Nanobody design against archaeal RNA polymerase subunit Rpo11

The target is archaeal DNA-directed RNA polymerase subunit Rpo11: MDGINVIKNESKELILEFEDGDTTIPDMIAAELSGNDDVVFTGVTKDHPETGKPQLIIKTNKKKAAETLEKALEALDEKIAEIKKGINAKQ

The starting nanobody, numbered sequentially along its chain, is: QLQLVETGGGLVKPGGSLRLSCVVSGFTYRHIWIAWVRQAPGKELEWVSSILVRWSLKYYEDSVKGRFTISTDNAKNTLYLQMSSLKPEDTAVYYCARQLGLFGPLDYWGQGTQVTVSS

The two are predicted to dock like this:
């Protein structure tokens, strides 16, 4: 993944565009965010099929969208760490 | 203690390239944002680029997009800023610093490395 562009950065709405056309990372983030009761809407979309740049959209009700994203990234870090411990234990 | 040490600065002609390094030590956080910021003589601090190290999520100030690339080598606890197509306006002391969250404030700073772009 080569980077992100900040398309919108408002208190309750954040839109990030991913330079890489691969949706794996933004889809993982959206899935984590969907479990948060303060998230009104989250999803990954492409504005132009030929450019292939996915956009992650986050709308929150009470808390700041950027802080909500940060918590989702921290939670994903914890989940990935637990998966790695399980893999190492089975080896 | 968290420590950040910048190296790689120097004198370079306009159009040239330079790679700055930031060695990060003294922490065990899995989730860390690191930023490059710069200060030209007599100017305010200017944010350049940031990266969430483990995810390699990175973003740039508009004037450096396409010319600068932030990257990491997690095995060496080292962050890089590859600078290309350098201009006299890029002359500054460059710092790496810990950023507290996406778009967050900076709380631990390196001592800086001088980049001078001049004929």
């Amino acid at each position: 993944m080569d980077g992100i562009n900040v398309i919108k950065n408002e208190s309750k709405e954040l839109i990030l565009e991913f330079e890489d056309g691969d949706t794996t990372i933004p889809d993982m983030i959206a899935a984590e965010l969907s479990g948060n009761d303060d998230v009104v809407f989250t999803g990954v979309t492409k504005d132009h099929p030929e450019t292939g740049k996915p956009q992650l959209i986050i709308k929150t009700n009470k808390k700041k969208a950027a802080e909500t994203l940060e918590k989702a990234l921290e939670a994903l870090d914890e989940k990935i760490a637990e998966i790695k411990k399980g893999i190492n234990a089975k080896q | 203690q968290l420590q950040l040490v910048e190296t790689g600065g120097g004198l370079v002609k306009p159009g040239g390239s330079l790679r700055l390094s930031c060695v990060v030590s003294g922490f065990t956080y899995r989730h860390i944002w690191i930023a490059w910021v710069r200060q030209a003589p007599g100017k305010e601090l200017e944010w350049v680029s940031s990266i969430l190290v483990r995810w390699s999520l990175k973003y740039y100030e508009d004037s450096v997009k396409g010319r600068f690339t932030i990257s990491t080598d997690n095995a060496k606890n080292t962050l890089y800023l590859q600078m290309s197509s350098l201009k006299p306006e890029d002359t500054a002391v460059y710092y790496c610093a810990r950023q507290l969250g996406l778009f967050g404030p900076l709380d631990y700073w390196g001592q800086g490395t001088q980049v001078t772009v001049s004929s």

All structures and effects on binding are computed, so they are plausible estimates rather than measurements.

Trial 1. Y29G + L102F is computed to be favorable, and this variant becomes the template, the design on which further replacements are made. In CDR3, Leu102 rests against target Leu69, while Phe102 also reaches Ile4, Leu14 and Leu16 and keeps the backbone hydrogen bond to Glu70. The ring plausibly fills this hydrophobic patch better. Binder position 29 has no stable target contact in either form, but the trial does not separate the two replacements.

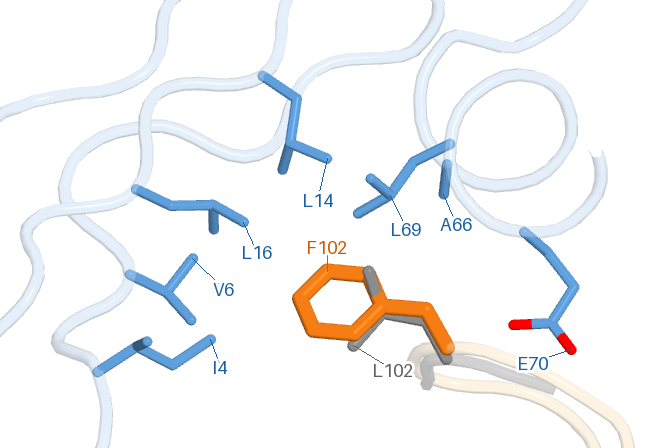
L102F near target Ile4, Leu14, Leu16 and Leu69, with the old side chain gray, the new one orange and target residues blue. Throughout, dashed lines are the polar contacts of just the one model drawn; the text follows the consensus of the predictions, so the two can differ.

Trial 2. With W55L + K58W + F103V, predicted binding is reduced. In CDR2, Trp55 lies against target Ile25, Met28, Leu73 and Leu76 and hydrogen-bonds to Asp77, whereas leucine touches only Asp77. Binder Trp58 adds contact with target Met1, and Val103 loses target Val6. The lost tryptophan packing is a likely cost, though it is not isolated here.

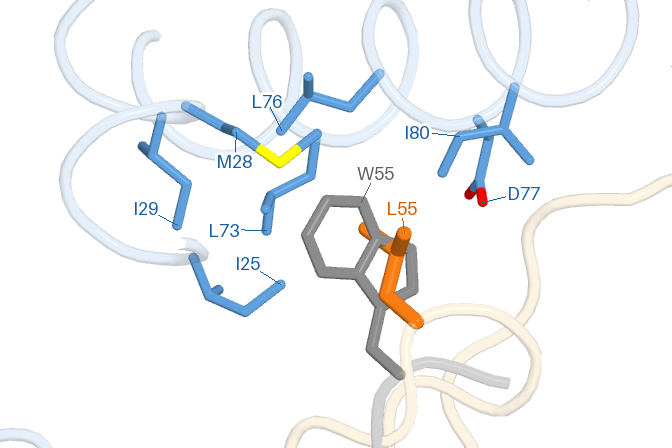
W55L with target Ile25, Met28, Leu73, Leu76 and Asp77.

Trial 3. L52V + W55F is computed to be strongly unfavorable. Both replacements shrink CDR2 side chains: Leu52 grazes target Leu73, and Trp55 covers the adjoining helical surface. The variant cannot be placed reliably on the target, so there are no new contacts to interpret.

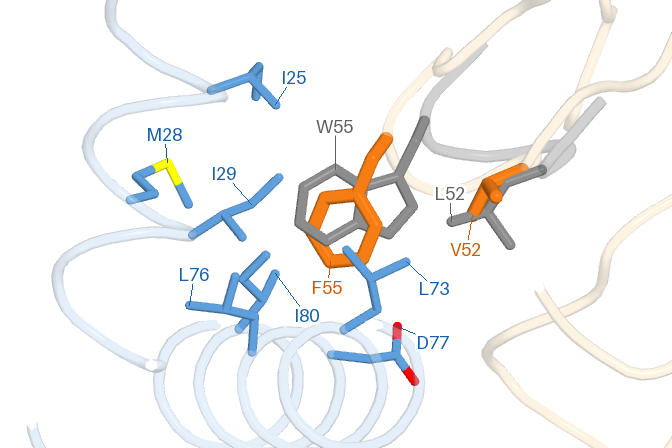
L52V + W55F with target Met28, Leu73, Leu76 and Asp77.

Trial 4. F102N reduces predicted binding. Asparagine keeps the backbone hydrogen bond to target Glu70 but gives up the ring's contacts with Ile4, Leu14, Leu16 and Leu69, and the binder shifts. A small polar amide appears to be a poor match for these aliphatic side chains.

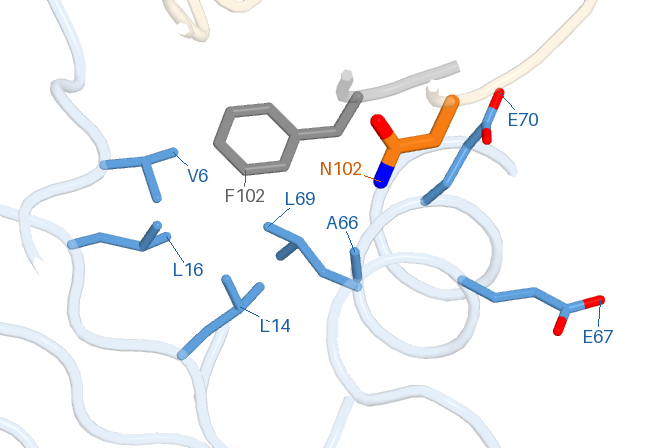
F102N with target Leu14, Leu16, Leu69 and Glu70.

Trial 5. After H31I, predicted binding is greatly reduced. His31, in CDR1, hydrogen-bonds to target Glu70 and Asp77. Isoleucine still lies along that helix, touching Leu73, Glu74 and Asp77, but its side chain cannot donate a hydrogen bond. Losing those bonds with little in return probably contributes.

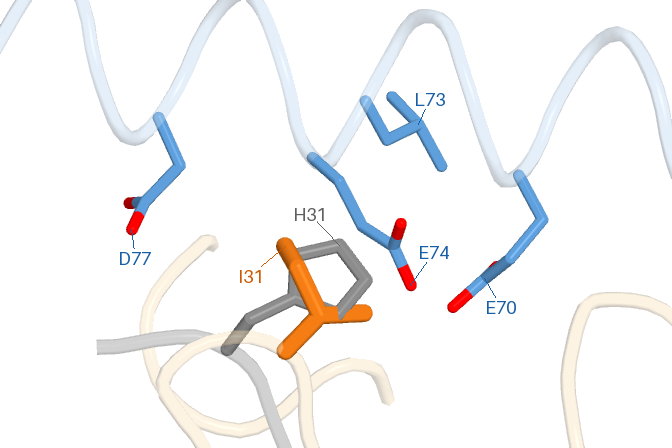
H31I with target Glu70, Leu73, Glu74 and Asp77.

Trial 6. F102Y leaves predicted binding about the same, and the template keeps Phe102. The binder shifts, and the tyrosine trades the patch around target Leu14 for contact with Ala66 and Glu67 and a hydrogen bond to Asn9. Binder Arg30 and Arg54 gain salt bridges to target Glu78 and Asp77, respectively. These gains may offset the lost hydrophobic packing.

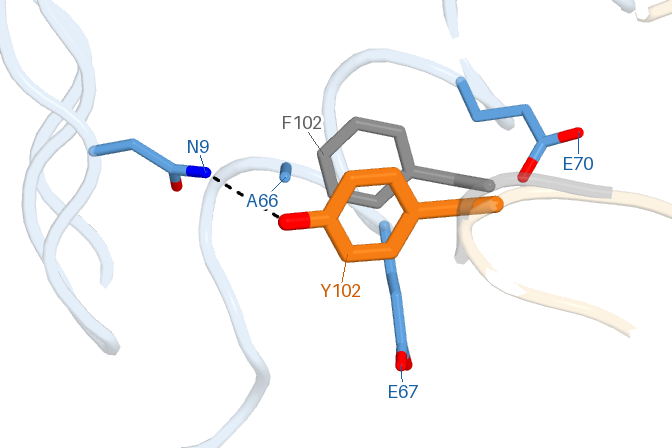
F102Y with target Asn9, Ala66, Glu67 and Glu70, the old binder overlaid on the new pose.

Trial 7. L52I + K58N is computed to be highly unfavorable. In the template, Leu52 lightly contacts target Leu73, while Lys58 lies beside target Asp2 and Gly3 and pairs its backbone with that of Ile4. No dependable complex emerges for the variant, leaving the cause unresolved.

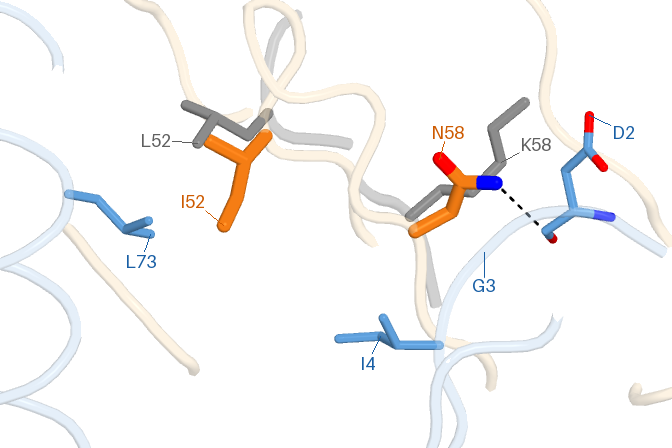
L52I + K58N with target Asp2, Gly3, Ile4 and Leu73.

Trial 8. H31N sharply reduces predicted binding. Asparagine only brushes target Asp77, losing both histidine's hydrogen bonds and its packing along Glu70, Leu73 and Glu74. Polarity alone seems insufficient here, perhaps because the side chain must also be long enough to reach the helix.

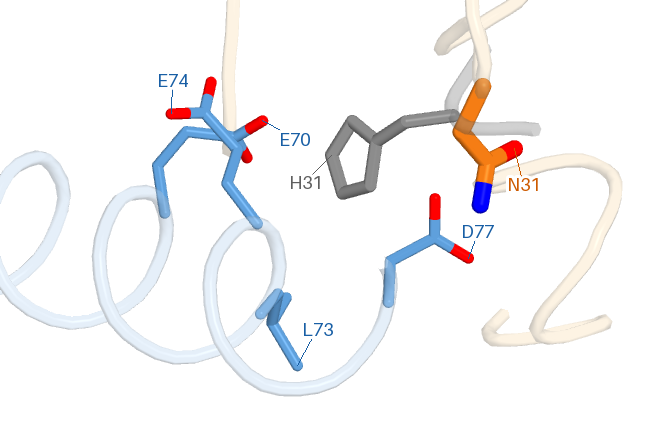
H31N with target Glu70, Leu73, Glu74 and Asp77.

Trial 9. W55F on its own is computed to be unfavorable. Phenylalanine contacts target Leu73, Leu76, Asp77 and Ile80 but no longer reaches Ile25 or Met28. Lacking the indole NH, it also loses the hydrogen bond to Asp77. A new salt bridge from binder Arg54 to that aspartate apparently does not compensate.

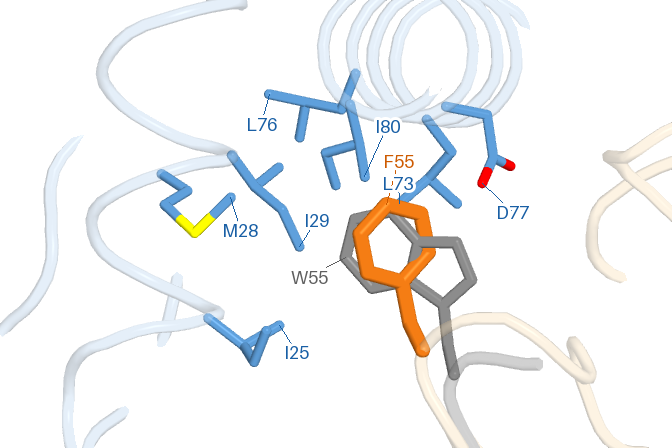
W55F with target Ile25, Met28, Leu76, Asp77 and Ile80.

Trial 10. With F102H, predicted binding is reduced. Histidine leaves the hydrophobic patch around target Leu14 and Leu69 and touches Ala66 instead. The binder shifts, and its His31 loses the hydrogen bond to target Glu70. This smaller, more polar ring seems unable to stand in for phenylalanine.

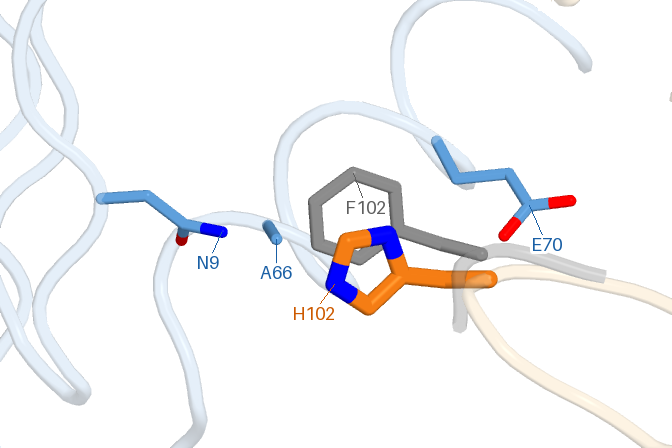
F102H with target Asn9, Ala66 and Glu70, the old binder overlaid on the new pose.

Trial 11. W55V + G101R is computed to be very unfavorable. Valine removes most of the surface that Trp55 offers the target helices, and arginine adds bulk where Gly101 skims target Glu70. Either could be responsible, but the variant's placement is too uncertain to tell.

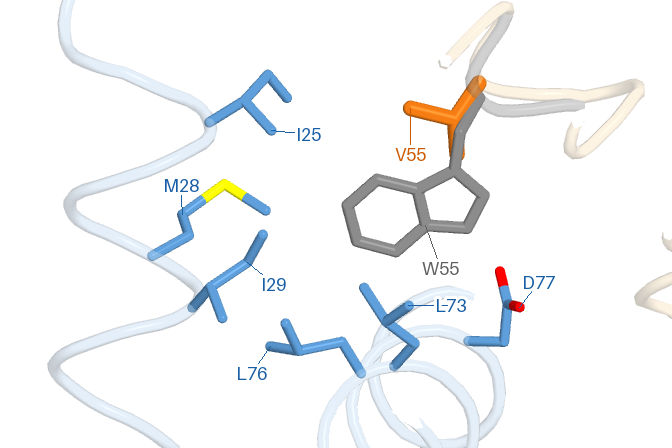
W55V with target Ile25, Met28, Leu73 and Asp77, the variant overlaid on the earlier design's pose.

Trial 12. F103N greatly improves predicted binding and enters the template. Phe103, in CDR3, leans on target Val6 and Asn9, whereas asparagine makes only glancing contact with Asn9 and Ala66. The gains lie elsewhere: binder Arg54 forms a salt bridge with target Asp77, and Trp55 extends to target Ile29 and Ile80. Removing the ring may let the binder settle better, since the local contacts do not explain so large an effect.

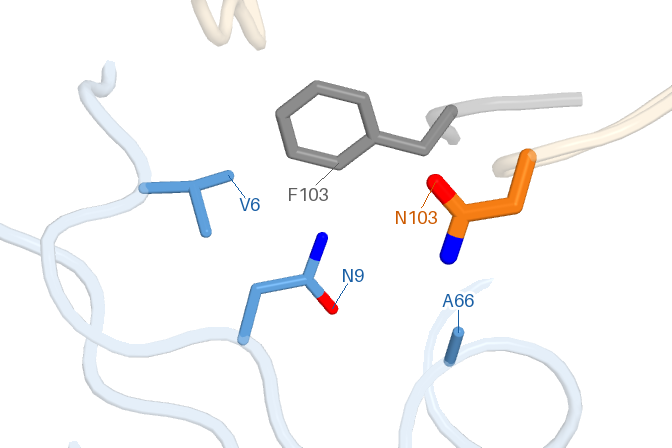
F103N with target Val6, Asn9 and Ala66.

Trial 13. H31R is computed to be roughly neutral and is not carried forward. Arginine gives up histidine's hydrogen bonds to target Glu70 and Asp77 but stays against Glu70 and forms a salt bridge with Glu74. On this acidic helix, a long cationic side chain appears to be an even trade.

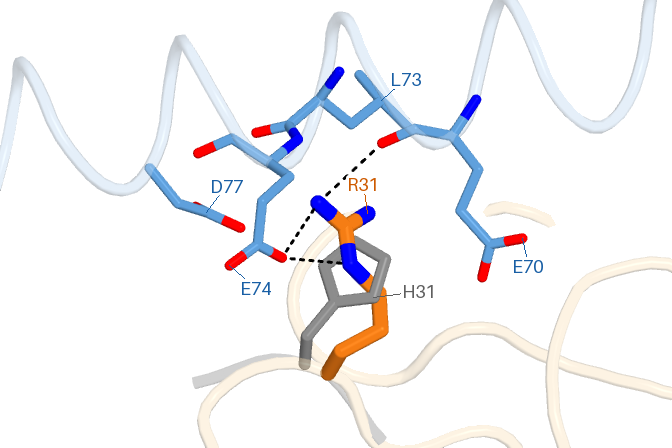
H31R with target Glu70, Glu74 and Asp77.

Trial 14. With H31M + K58H + G101K, predicted binding is improved, and all three join the template. Met31 loses histidine's hydrogen bonds but lies along target Glu70, Leu73 and Glu74, so those bonds are dispensable in this setting. His58 gives up a salt bridge to target Glu19 and keeps the backbone pairing with Ile4 and Val6. It also adds packing against target Gly3 and Ile4 and a hydrogen bond to the Ile4 backbone. Lys101, like glycine, hardly meets target Glu70. No single replacement can be given the credit.

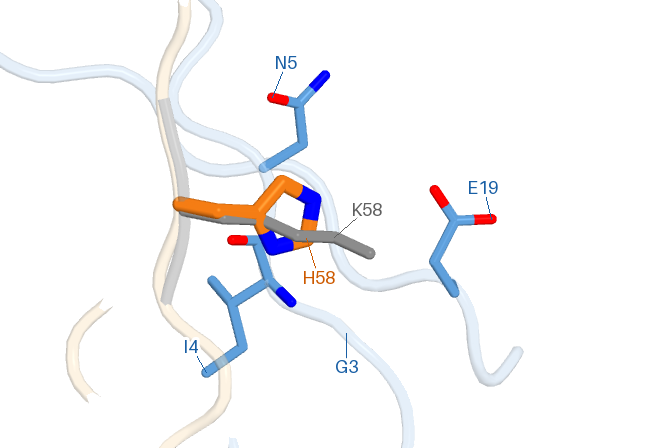
K58H with target Gly3, Ile4, Asn5 and Glu19.

Trial 15. Y59N + F102Y is computed to be strongly unfavorable. Binder position 59 touches target Val6 with either side chain. Tyr102 again hydrogen-bonds to target Asn9, abandoning Val6, Leu14 and Leu69, while binder Asn103 loses its own bond to Asn9. Tyrosine is tolerated in trial 6, so the difference may reflect competition for Asn9, other template changes or Y59N.

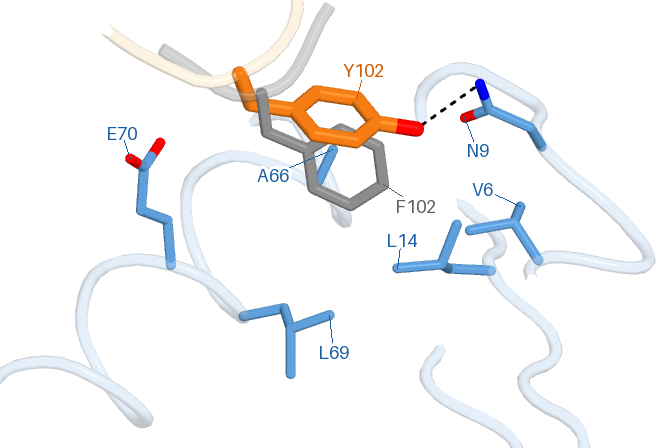
F102Y with target Val6, Asn9, Leu14 and Leu69.

Trial 16. G29Y, which restores the starting residue, reduces predicted binding. Neither residue holds a lasting contact with the target. Even so, binder Met31 loses contact with target Glu70, and Trp55 loses target Ile29 and its hydrogen bond to Asp77, although binder Arg30 gains a salt bridge there. Glycine probably acts indirectly, through the shape of CDR1.

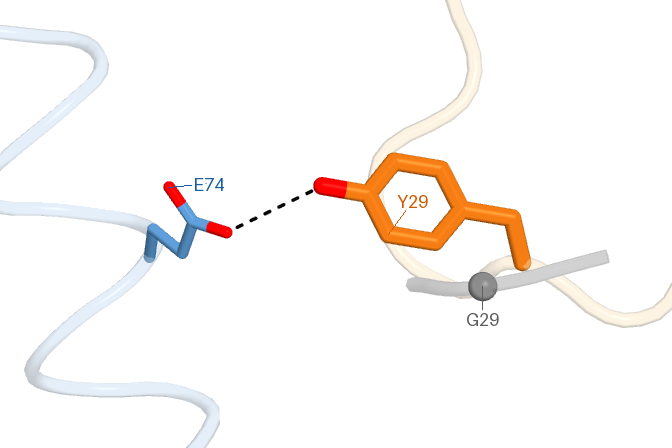
G29Y with target Glu74.

Trial 17. S56K + F102W is computed to be unfavorable. Lys56 adds contact with target Met1, and Trp102 touches the same target residues as phenylalanine. However, binder Leu57 loses target Val6 and Leu16, and Asn103 loses its hydrogen bond to target Asn9. Either larger side chain could be displacing its neighbors.

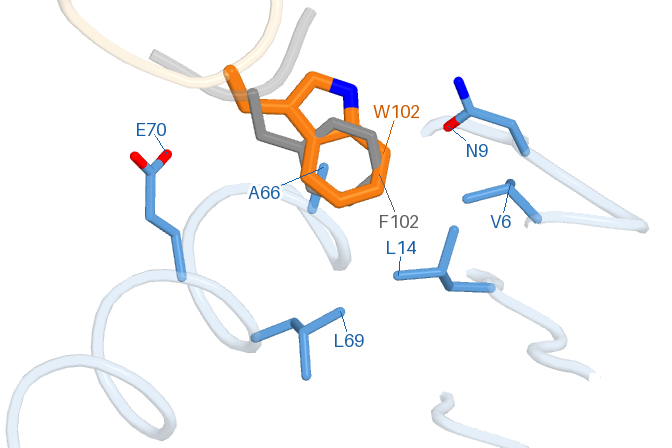
F102W with target Val6, Asn9, Leu14, Ala66 and Leu69.

The best design comes from trial 14 and carries Y29G + H31M + K58H + G101K + L102F + F103N, with predicted binding greatly improved over the start. Its sequence is: QLQLVETGGGLVKPGGSLRLSCVVSGFTGRMIWIAWVRQAPGKELEWVSSILVRWSLHYYEDSVKGRFTISTDNAKNTLYLQMSSLKPEDTAVYYCARQLKFNGPLDYWGQGTQVTVSS

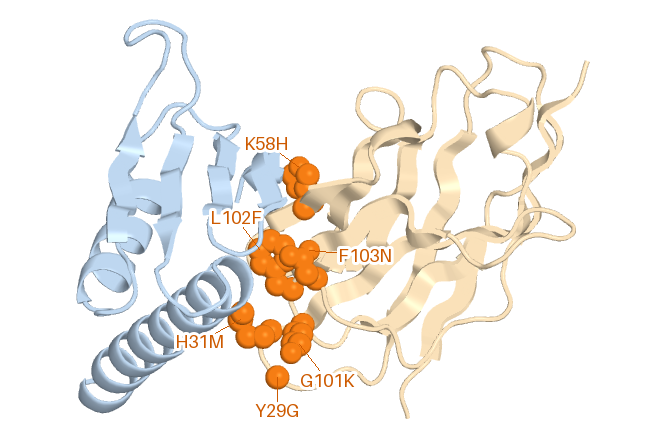
The final complex, with the target pale blue, the binder pale orange and side chains that differ from the start as orange spheres.

Against Rpo11, the predictions favor two aromatic anchors on the binder. Trp55 spans hydrophobic residues of the target helices and hydrogen-bonds to Asp77, which also pairs with binder Arg54. Phe102 covers target Val6, Leu14, Ala66 and Leu69 while its backbone bonds to Glu70. Binder residues 56 to 59 run along the target's first strand, with His58 pairing to the backbone of Ile4 and Val6.

Around these anchors, the predictions favor glycine at binder position 29 and asparagine over phenylalanine at 103. Position 31 suits a side chain that reaches target Glu70: histidine, arginine or, alongside His58 and Lys101, methionine. They disfavor isoleucine or asparagine at 31, smaller side chains at 55, and asparagine or histidine at 102. Replacing binder Leu52 or Tyr59 also fares poorly, though these are tested only together with other replacements.